Q: The target is the Staphylococcaceae endoribonuclease MazF: MVNQYDVIKVNLNPVKGNEKGKYRPCVVVSDTDFNNKVNIVWVLPVTSREKRYPTDVIIETMDNNIHGVVDCSQMRALDLGSHSYKLEDKLQQSCKTKVIERIKAILSI

The starting minibinder is: MKLSLEEFAFKLSVFERIMLESFAILGKRPGEGEENKNFIFDLMVGDSATPEEKEKFQKAVKEGNYKEAARIMREIYIRKLRSQ

Structure prediction before any mutation:
């Protein structure tokens, strides 16, 4: 199972009639205990565009494998048991802080 | 109004999307959805929910009335947004 702030590549929109779809980098933002208990992950997609909105966070990963912005406005819930995924990287600490701030502001939690 | 109409609508739309997607996933799992829906309720709105609202949510989930369960969560969240 994945941990909070892992960066995974996952097929968000499986292609009909084709087993291979578009894989996108996503940041896991749901708590690790939630992920394990409920077997759902909440993710934010990473897009290869410049920061444009206050909800965008420039992604910074431990191994520098992923570039672009975390789109904190586009949270999705995924059942990873039904999706192919691959662990690619993890967020740096400073990036975790920025992402948490956006999520708290958006969801008022 | 503390939030602009645009900010209010934006926050509500993100909340509703993640709530409804999570419930849709849980609805596909026979025998597991009720306890996990209660857990999601506590996580997302639990600190703002009254005991009465929590009981109404639990009853709706137990009866399989997931539209009512979602409506209860939405109303609690709207109240939370308006108090900011």
């Amino acid at each position: 199972m994945v941990n909070q702030y892992d960066v995974i590549k996952v097929n968000l929109n499986p292609v009909k009639g084709n087993e291979k779809g578009k894989y996108r980098p996503c940041v896991v933002v749901s708590d690790t205990d939630f992920n394990n208990k409920v077997n759902i992950v909440w993710v934010l997609p990473v897009t290869s565009r410049e920061k444009r909105y206050p909800t965008d966070v420039i992604i910074e990963t431990m191994d520098n494998n992923i570039h672009g912005v975390v789109d904190c406005s586009q949270m999705r819930a995924l059942d990873l048991g039904s999706h192919s995924y691959k662990l690619e990287d993890k967020l740096q600490q400073s990036c975790k802080t920025k992402v948490i701030e956006r999520i708290k502001a958006i969801l008022s939690i | 109004m503390k939030l602009s109409l645009e900010e209010f609508a934006f926050k509500l739309s993100v909340f509703e999307r993640i709530m409804l997607e999570s419930f849709a996933i849980l609805g596909k799992r026979p025998g597991e959805g009720e306890e996990n829906k209660n857990f999601i309720f506590d996580l997302m709105v639990g600190d703002s929910a009254t005991p009465e609202e929590k009981e109404k949510f639990q009853k709706a989930v137990k009866e399989g009335n997931y539209k009512e369960a979602a409506r209860i969560m939405r109303e609690i969240y709207i109240r939370k947004l308006r108090s900011q």

Where do they meet?

A: The binder's first helix lies across target Trp42, the strand from Arg76 to Leu78, and Ile106. Its second helix covers target Phe34, Lys37 and Val38, and its fourth reaches Leu107 and Ser108. All structures and outcomes here are a model's predictions, plausible but unmeasured. Each candidate carries changes to the template, the best binder so far.

Q: Is Phe15Tyr with Arg17Leu a predicted gain, loss or neutral for binding?

A: A large loss. Phe15 only grazes target Leu107, and Arg17 brushes target Gln74, Met75 and Arg76. The candidate has no reliable placement, which such light contacts don't explain.

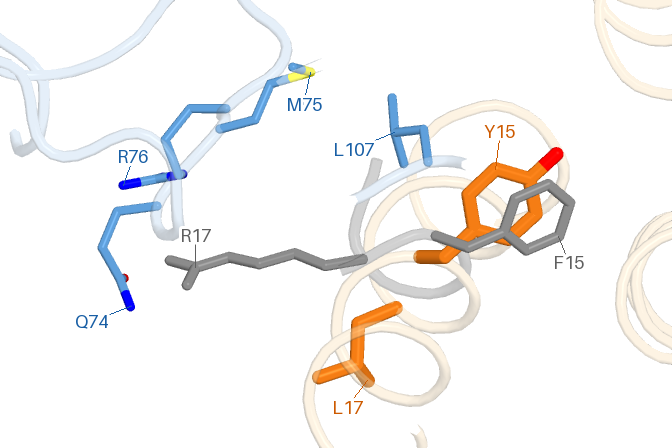
Arg17Leu and Phe15Tyr overlaid on the template's pose near target Gln74, Met75, Arg76 and Leu107, with old side chains gray, new ones orange and target residues blue. The close-ups each come from a single predicted structure, whose polar contacts are dashed; the description keeps to bonds found in a majority of the models.

Q: Should Arg17Trp with Arg29Asn bind tighter, looser or the same?

A: Much looser, by prediction, with no dependable pose. Loop residue Arg29 hydrogen-bonds to the backbone of target Val38 and Asn39 and salt-bridges to target Asp79. Asparagine may be too short to substitute, or tryptophan too bulky at 17.

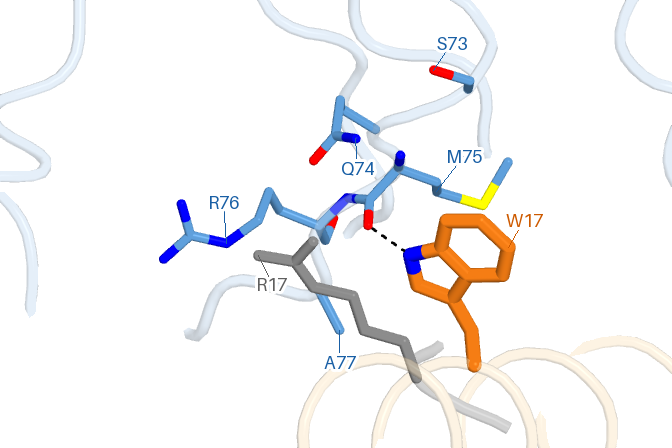
Arg17Trp beside target Ser73 through Ala77.

Q: Is Glu21Pro with Phe39Leu predicted to be better, worse or the same?

A: Far worse, and its placement is uncertain. Glu21 salt-bridges to target Arg76 and hydrogen-bonds to the target's Ala77 backbone. Proline can do neither and may kink the first helix. Leucine also removes the ring lying against target Phe34, Lys37 and Val38.

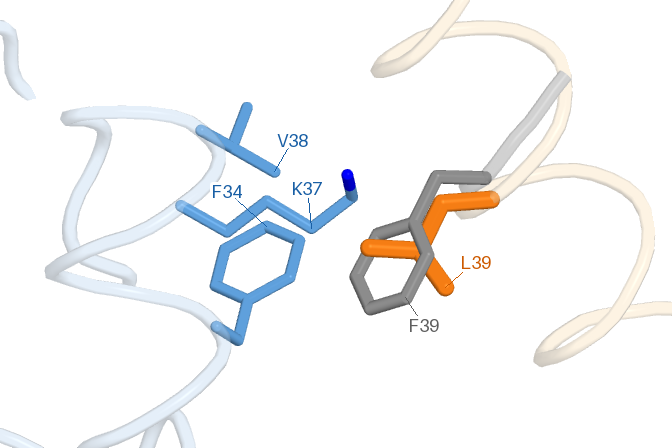
Phe39Leu overlaid on the template's pose by target Phe34, Lys37 and Val38.

Q: Predicted verdict on Ser22Lys with Leu81Met?

A: Strongly detrimental, with no convincing pose. Ser22 hydrogen-bonds to target Trp42, where a long, charged lysine plausibly won't fit. Leu81 hardly meets target Ser108, though its change can't be excluded.

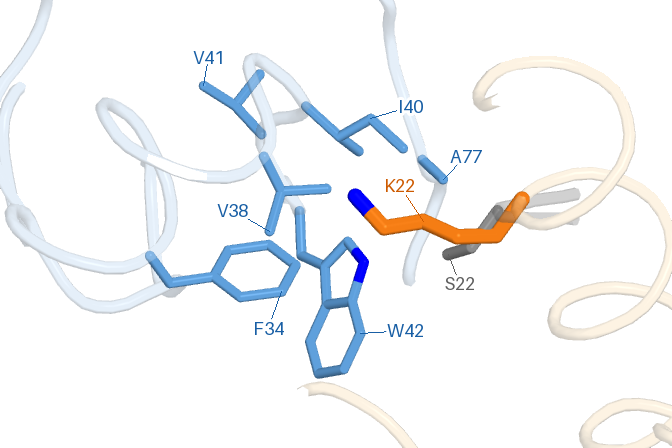
Ser22Lys overlaid on the template's pose near target Ile40, Trp42 and Ala77.

Q: How would the model label Lys11Leu with Glu21Ile?

A: A large loss. Lys11 rests on target Ile106 and hydrogen-bonds to the target's Ala105 backbone. Neither new side chain can hydrogen-bond, which may be why no clear pose emerges.

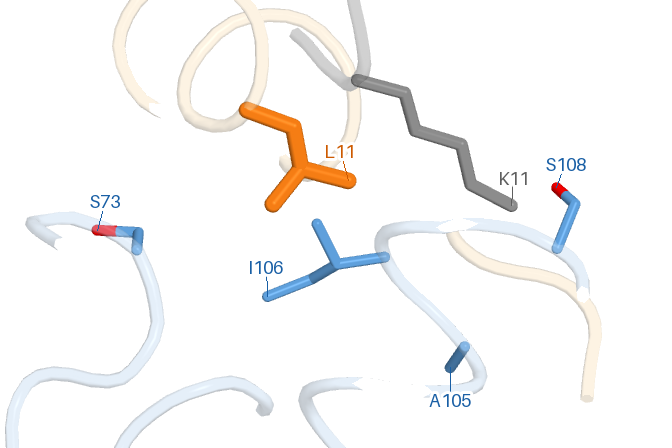
Lys11Leu near target Ala105 and Ile106.

Q: Is Glu21Pro with Met44Arg expected to be tighter or looser?

A: Much looser, without a trustworthy pose. Besides putting proline in the first helix, it swaps the methionine lying on target Trp42 for a charge that probably suits this greasy patch poorly.

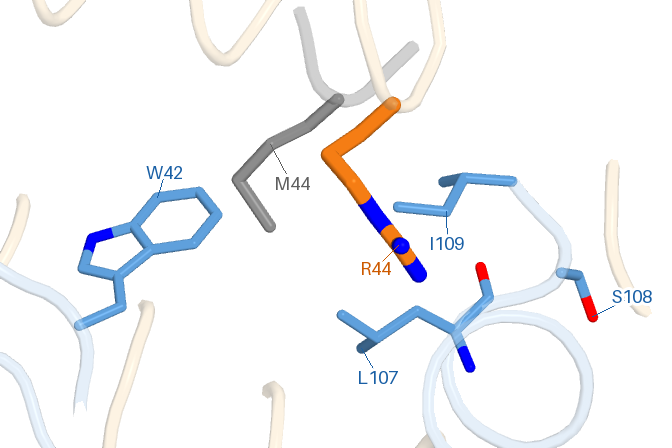
Met44Arg overlaid on the template's pose near target Trp42, Leu107 and Ile109.

Q: Does the model rate Arg29Gln with Phe39Tyr better, worse or the same?

A: Better, and it becomes the template. Gln29 keeps the backbone hydrogen bond to target Val38 but gives up target Asn39 and Asp79, so that salt bridge appears dispensable. Tyr39 covers target Phe34, Lys37 and Val38 as phenylalanine does. These contacts don't explain the gain, and neither change can take sole credit.

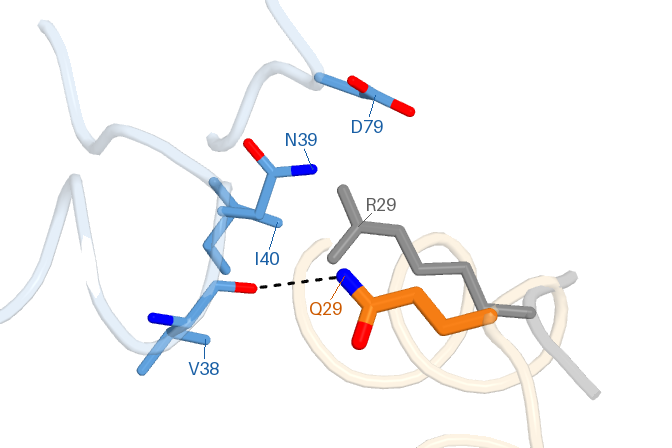
Arg29Gln beside target Val38, Asn39 and Asp79.

Q: Computed verdict on Glu21Ala with Tyr77Gln?

A: Strongly detrimental, with no reliable placement. Alanine cannot replace Glu21's packing and charge pairing with target Arg76. Tyr77, in the fourth helix, hydrogen-bonds to the target's Ile106 backbone, which glutamine may not reach.

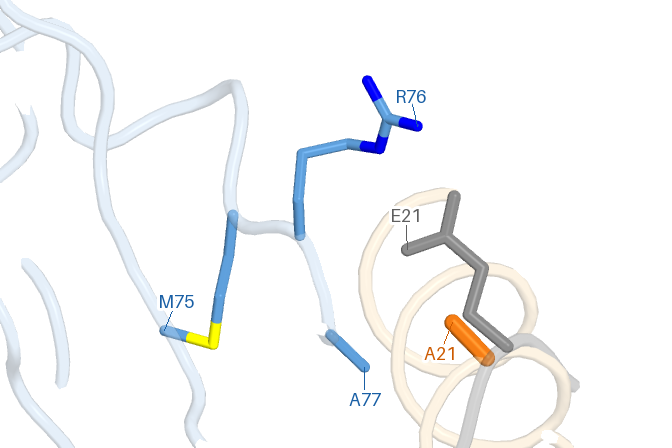
Glu21Ala overlaid on the template's pose by target Arg76 and Ala77.

Q: Is Ile40Val with Tyr77Ile a predicted gain or loss?

A: A large loss. Val40 still rests on target Phe34, but Ile77, lacking tyrosine's hydroxyl and reach, has no lasting target contact. Gln29 also loses its hydrogen bond, and Phe15 settling on target Leu107 apparently doesn't compensate.

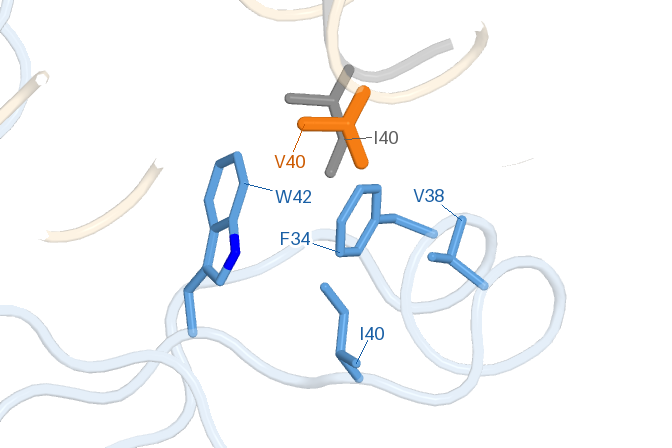
Ile40Val near target Phe34, Val38 and Trp42.

Q: Tighter or looser, in the model, for Val14Ser with Glu21Ile?

A: Much looser, and the pose is unresolved. Serine puts a polar group where Val14 meets hydrophobic target Ile106, while isoleucine leaves target Arg76 without its acidic partner. Either could be responsible.

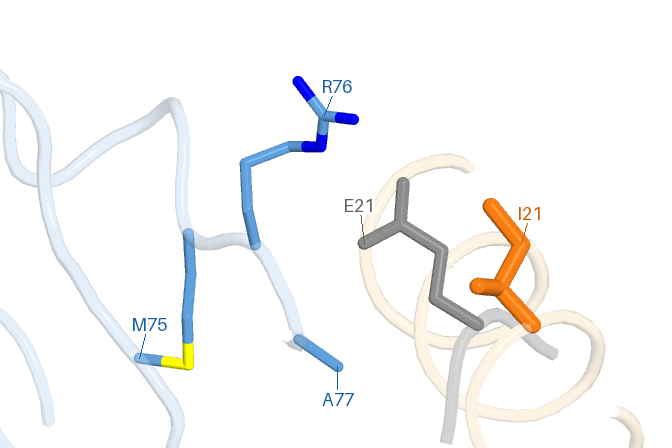
Glu21Ile overlaid on the template's pose by target Arg76 and Ala77.

Q: Is Tyr39Leu with Leu43Gln predicted to beat the template?

A: No, it is far worse. Leu39 keeps only target Val38, dropping Phe34 and Lys37. Gln43 keeps target Trp42 but also drops Phe34, suggesting that ring needs broad hydrophobic cover. Val14 gains target Leu107, while Phe10, Glu21 and Gln29 each lose some contact.

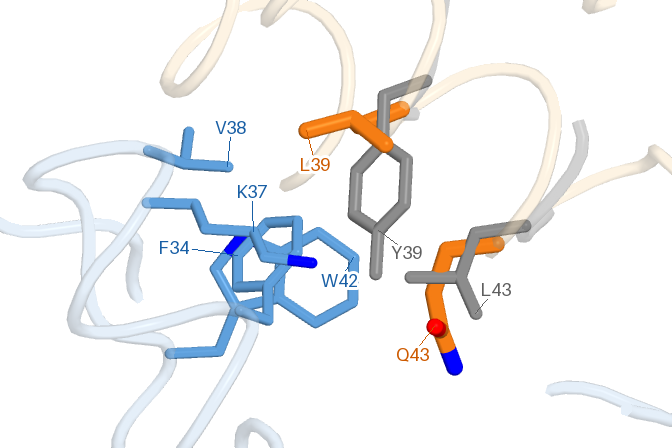
Tyr39Leu and Leu43Gln near target Phe34, Lys37, Val38 and Trp42.

Q: Predicted verdict on Glu21Leu with Ile25Asp?

A: Strongly detrimental, with no credible pose. Ile25 sits against target Ile40, Ala77, Leu78 and Asp79. Aspartate there would probably be partly buried beside a like charge, and Leu21 cannot form the salt bridge.

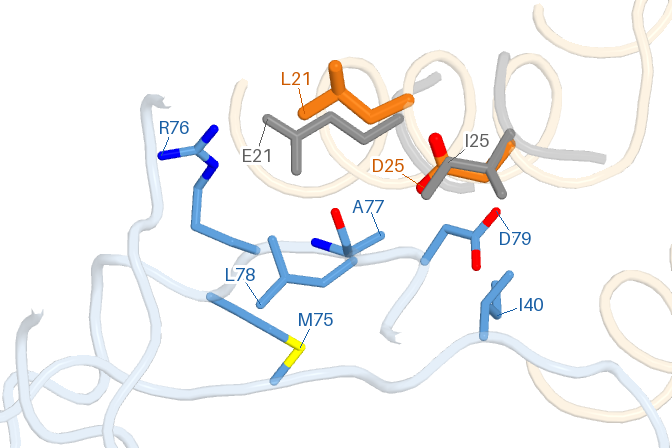
Ile25Asp and Glu21Leu overlaid on the template's pose near target Ile40, Arg76 and Asp79.

Q: What label does the model give Glu21Phe with Leu81Tyr?

A: A large loss, with placement uncertain. Leu81 is peripheral, so suspicion falls on losing Glu21's polar bonds to target Arg76 and Ala77. That fits the other replacements at 21, although each comes with a second change.

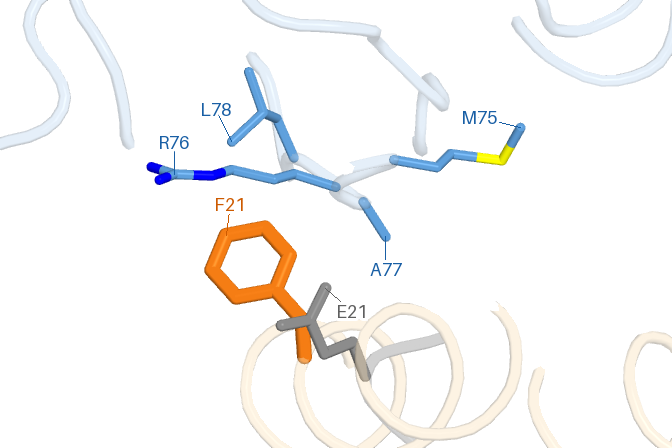
Glu21Phe beside target Met75 through Leu78.

Q: Is Tyr77Leu with Gln84Glu expected to bind tighter or looser?

A: Looser. The hydrogen bonds from Tyr77 to the target's Ile106 backbone and from Gln84 to target Ser108 both vanish, and neither replacement holds a steady contact. Met19 picks up target Trp42, apparently too little to offset this.

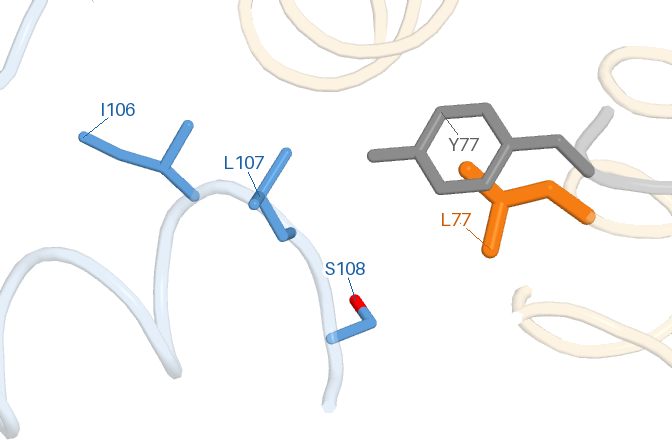
Tyr77Leu near target Ile106, Leu107 and Ser108.

Q: Better or worse, by prediction, for Tyr39Pro with Met44Gln?

A: Far worse, with no dependable pose. Proline removes the ring covering target Phe34 and may distort the second helix, while glutamine offers target Trp42 a more polar partner than methionine.

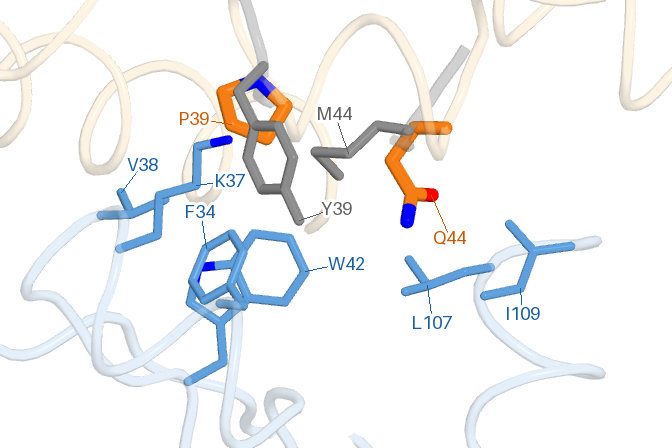
Tyr39Pro and Met44Gln overlaid on the template's pose near target Phe34, Val38 and Trp42.

Q: Computed verdict on Phe10Tyr with Ile40Asp?

A: Strongly detrimental, without a clear placement. Aspartate brings charge to where Ile40 meets target Phe34, a likely penalty. The added hydroxyl might also crowd Phe10's seat among target Thr55, Ser73 and Ile106.

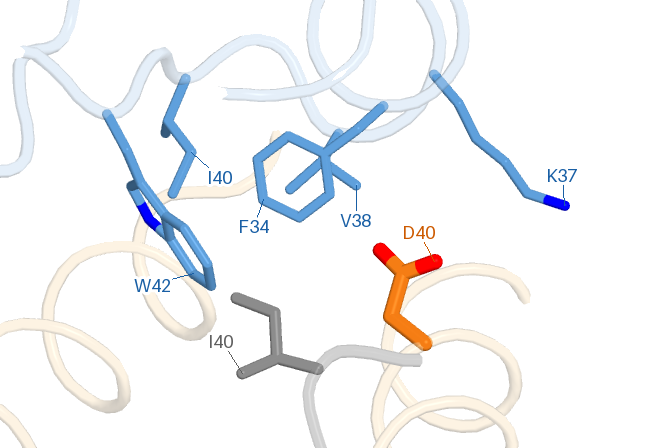
Ile40Asp overlaid on the template's pose near target Phe34, Val38 and Trp42.

Q: Is Lys11Arg with Ile18Leu a predicted gain, loss or neutral?

A: A gain, and it becomes the template. Arg11 keeps lysine's contacts and now also packs against target Ala105. Leu18 retains target Trp42, Met75, Arg76 and Ala77 and reaches Leu107. Elsewhere, Met19 gains target Trp42 as Leu43 loses it, Leu26 meets target Val38, and Asn36 hydrogen-bonds to that valine's backbone. A closer fit probably helps, but the two changes can't be separated.

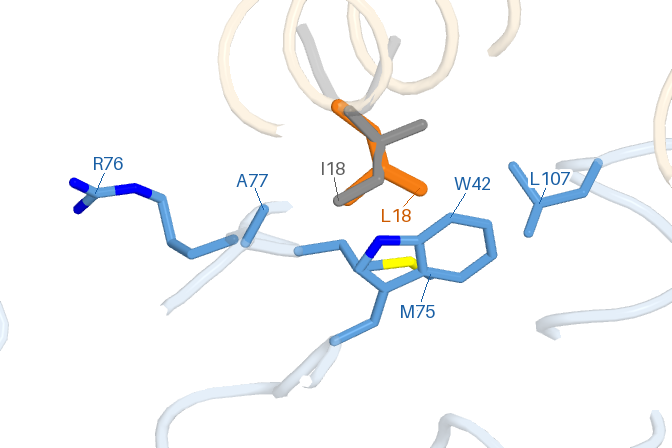
Ile18Leu among target Trp42, Met75, Arg76, Ala77 and Leu107.

Q: Does the model make Leu18Val with Leu43Tyr tighter or looser?

A: Looser. Val18 keeps target Trp42 and Met75 but loses Arg76, Ala77 and Leu107, so it seems to underfill the site. Tyr43 adds target Trp42 to Phe34 and Leu26 gains target Ile40, but Met44 loses target Ile109 and Tyr77 stops packing on target Leu107.

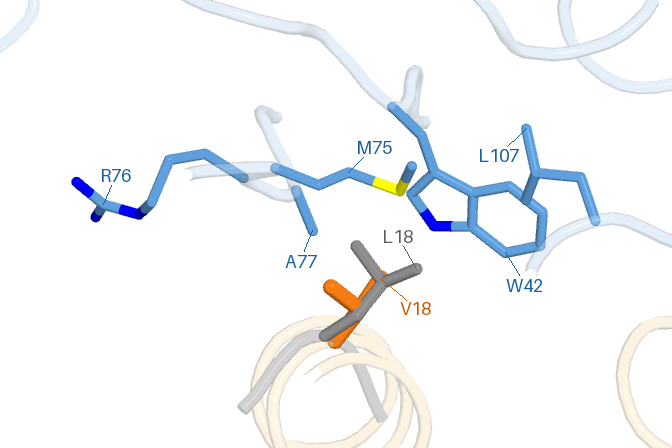
Leu18Val among target Trp42, Met75, Arg76, Ala77 and Leu107.

Q: Which design is best overall?

A: The one carrying Lys11Arg, Ile18Leu, Arg29Gln and Phe39Tyr, predicted to be far better than the start, with a confidently modelled interface. Its sequence is: MKLSLEEFAFRLSVFERLMLESFAILGKQPGEGEENKNYIFDLMVGDSATPEEKEKFQKAVKEGNYKEAARIMREIYIRKLRSQ

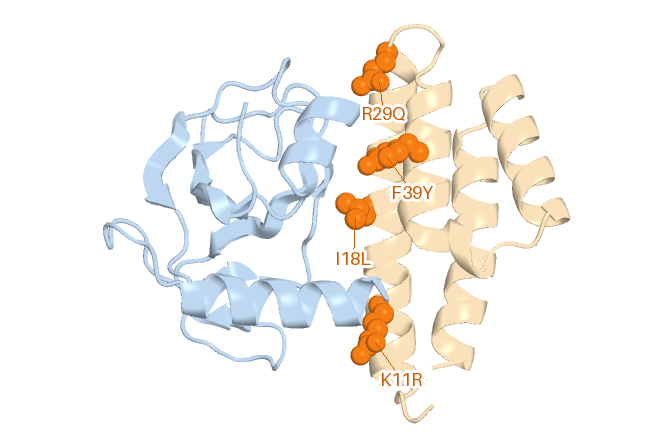
The final complex, with the target pale blue, the binder pale orange and side chains that differ from the start as orange spheres.

Q: What does this target want from a binder?

A: Changes come in pairs, so single-position lessons are inferences. The predictions favor a hydrophobic center: Leu18 and Met44 against target Trp42 and Leu107, Phe10 and Val14 on target Ile106, and Ile25 by target Ile40. Over target Phe34, they favor an aromatic ring at 39, backed by Ile40 and Leu43.

Around that center they favor precise polar partners: Glu21 for target Arg76, small Ser22 for target Trp42, Gln84 for target Ser108, and Arg11, Gln29 and Tyr77 for the target backbone at Ala105, Val38 and Ile106, respectively.

They disfavor proline in the contacting helices, charged or polar replacements at hydrophobic contacts, smaller side chains at 18, 39 or 77, and giving up the glutamate at 21.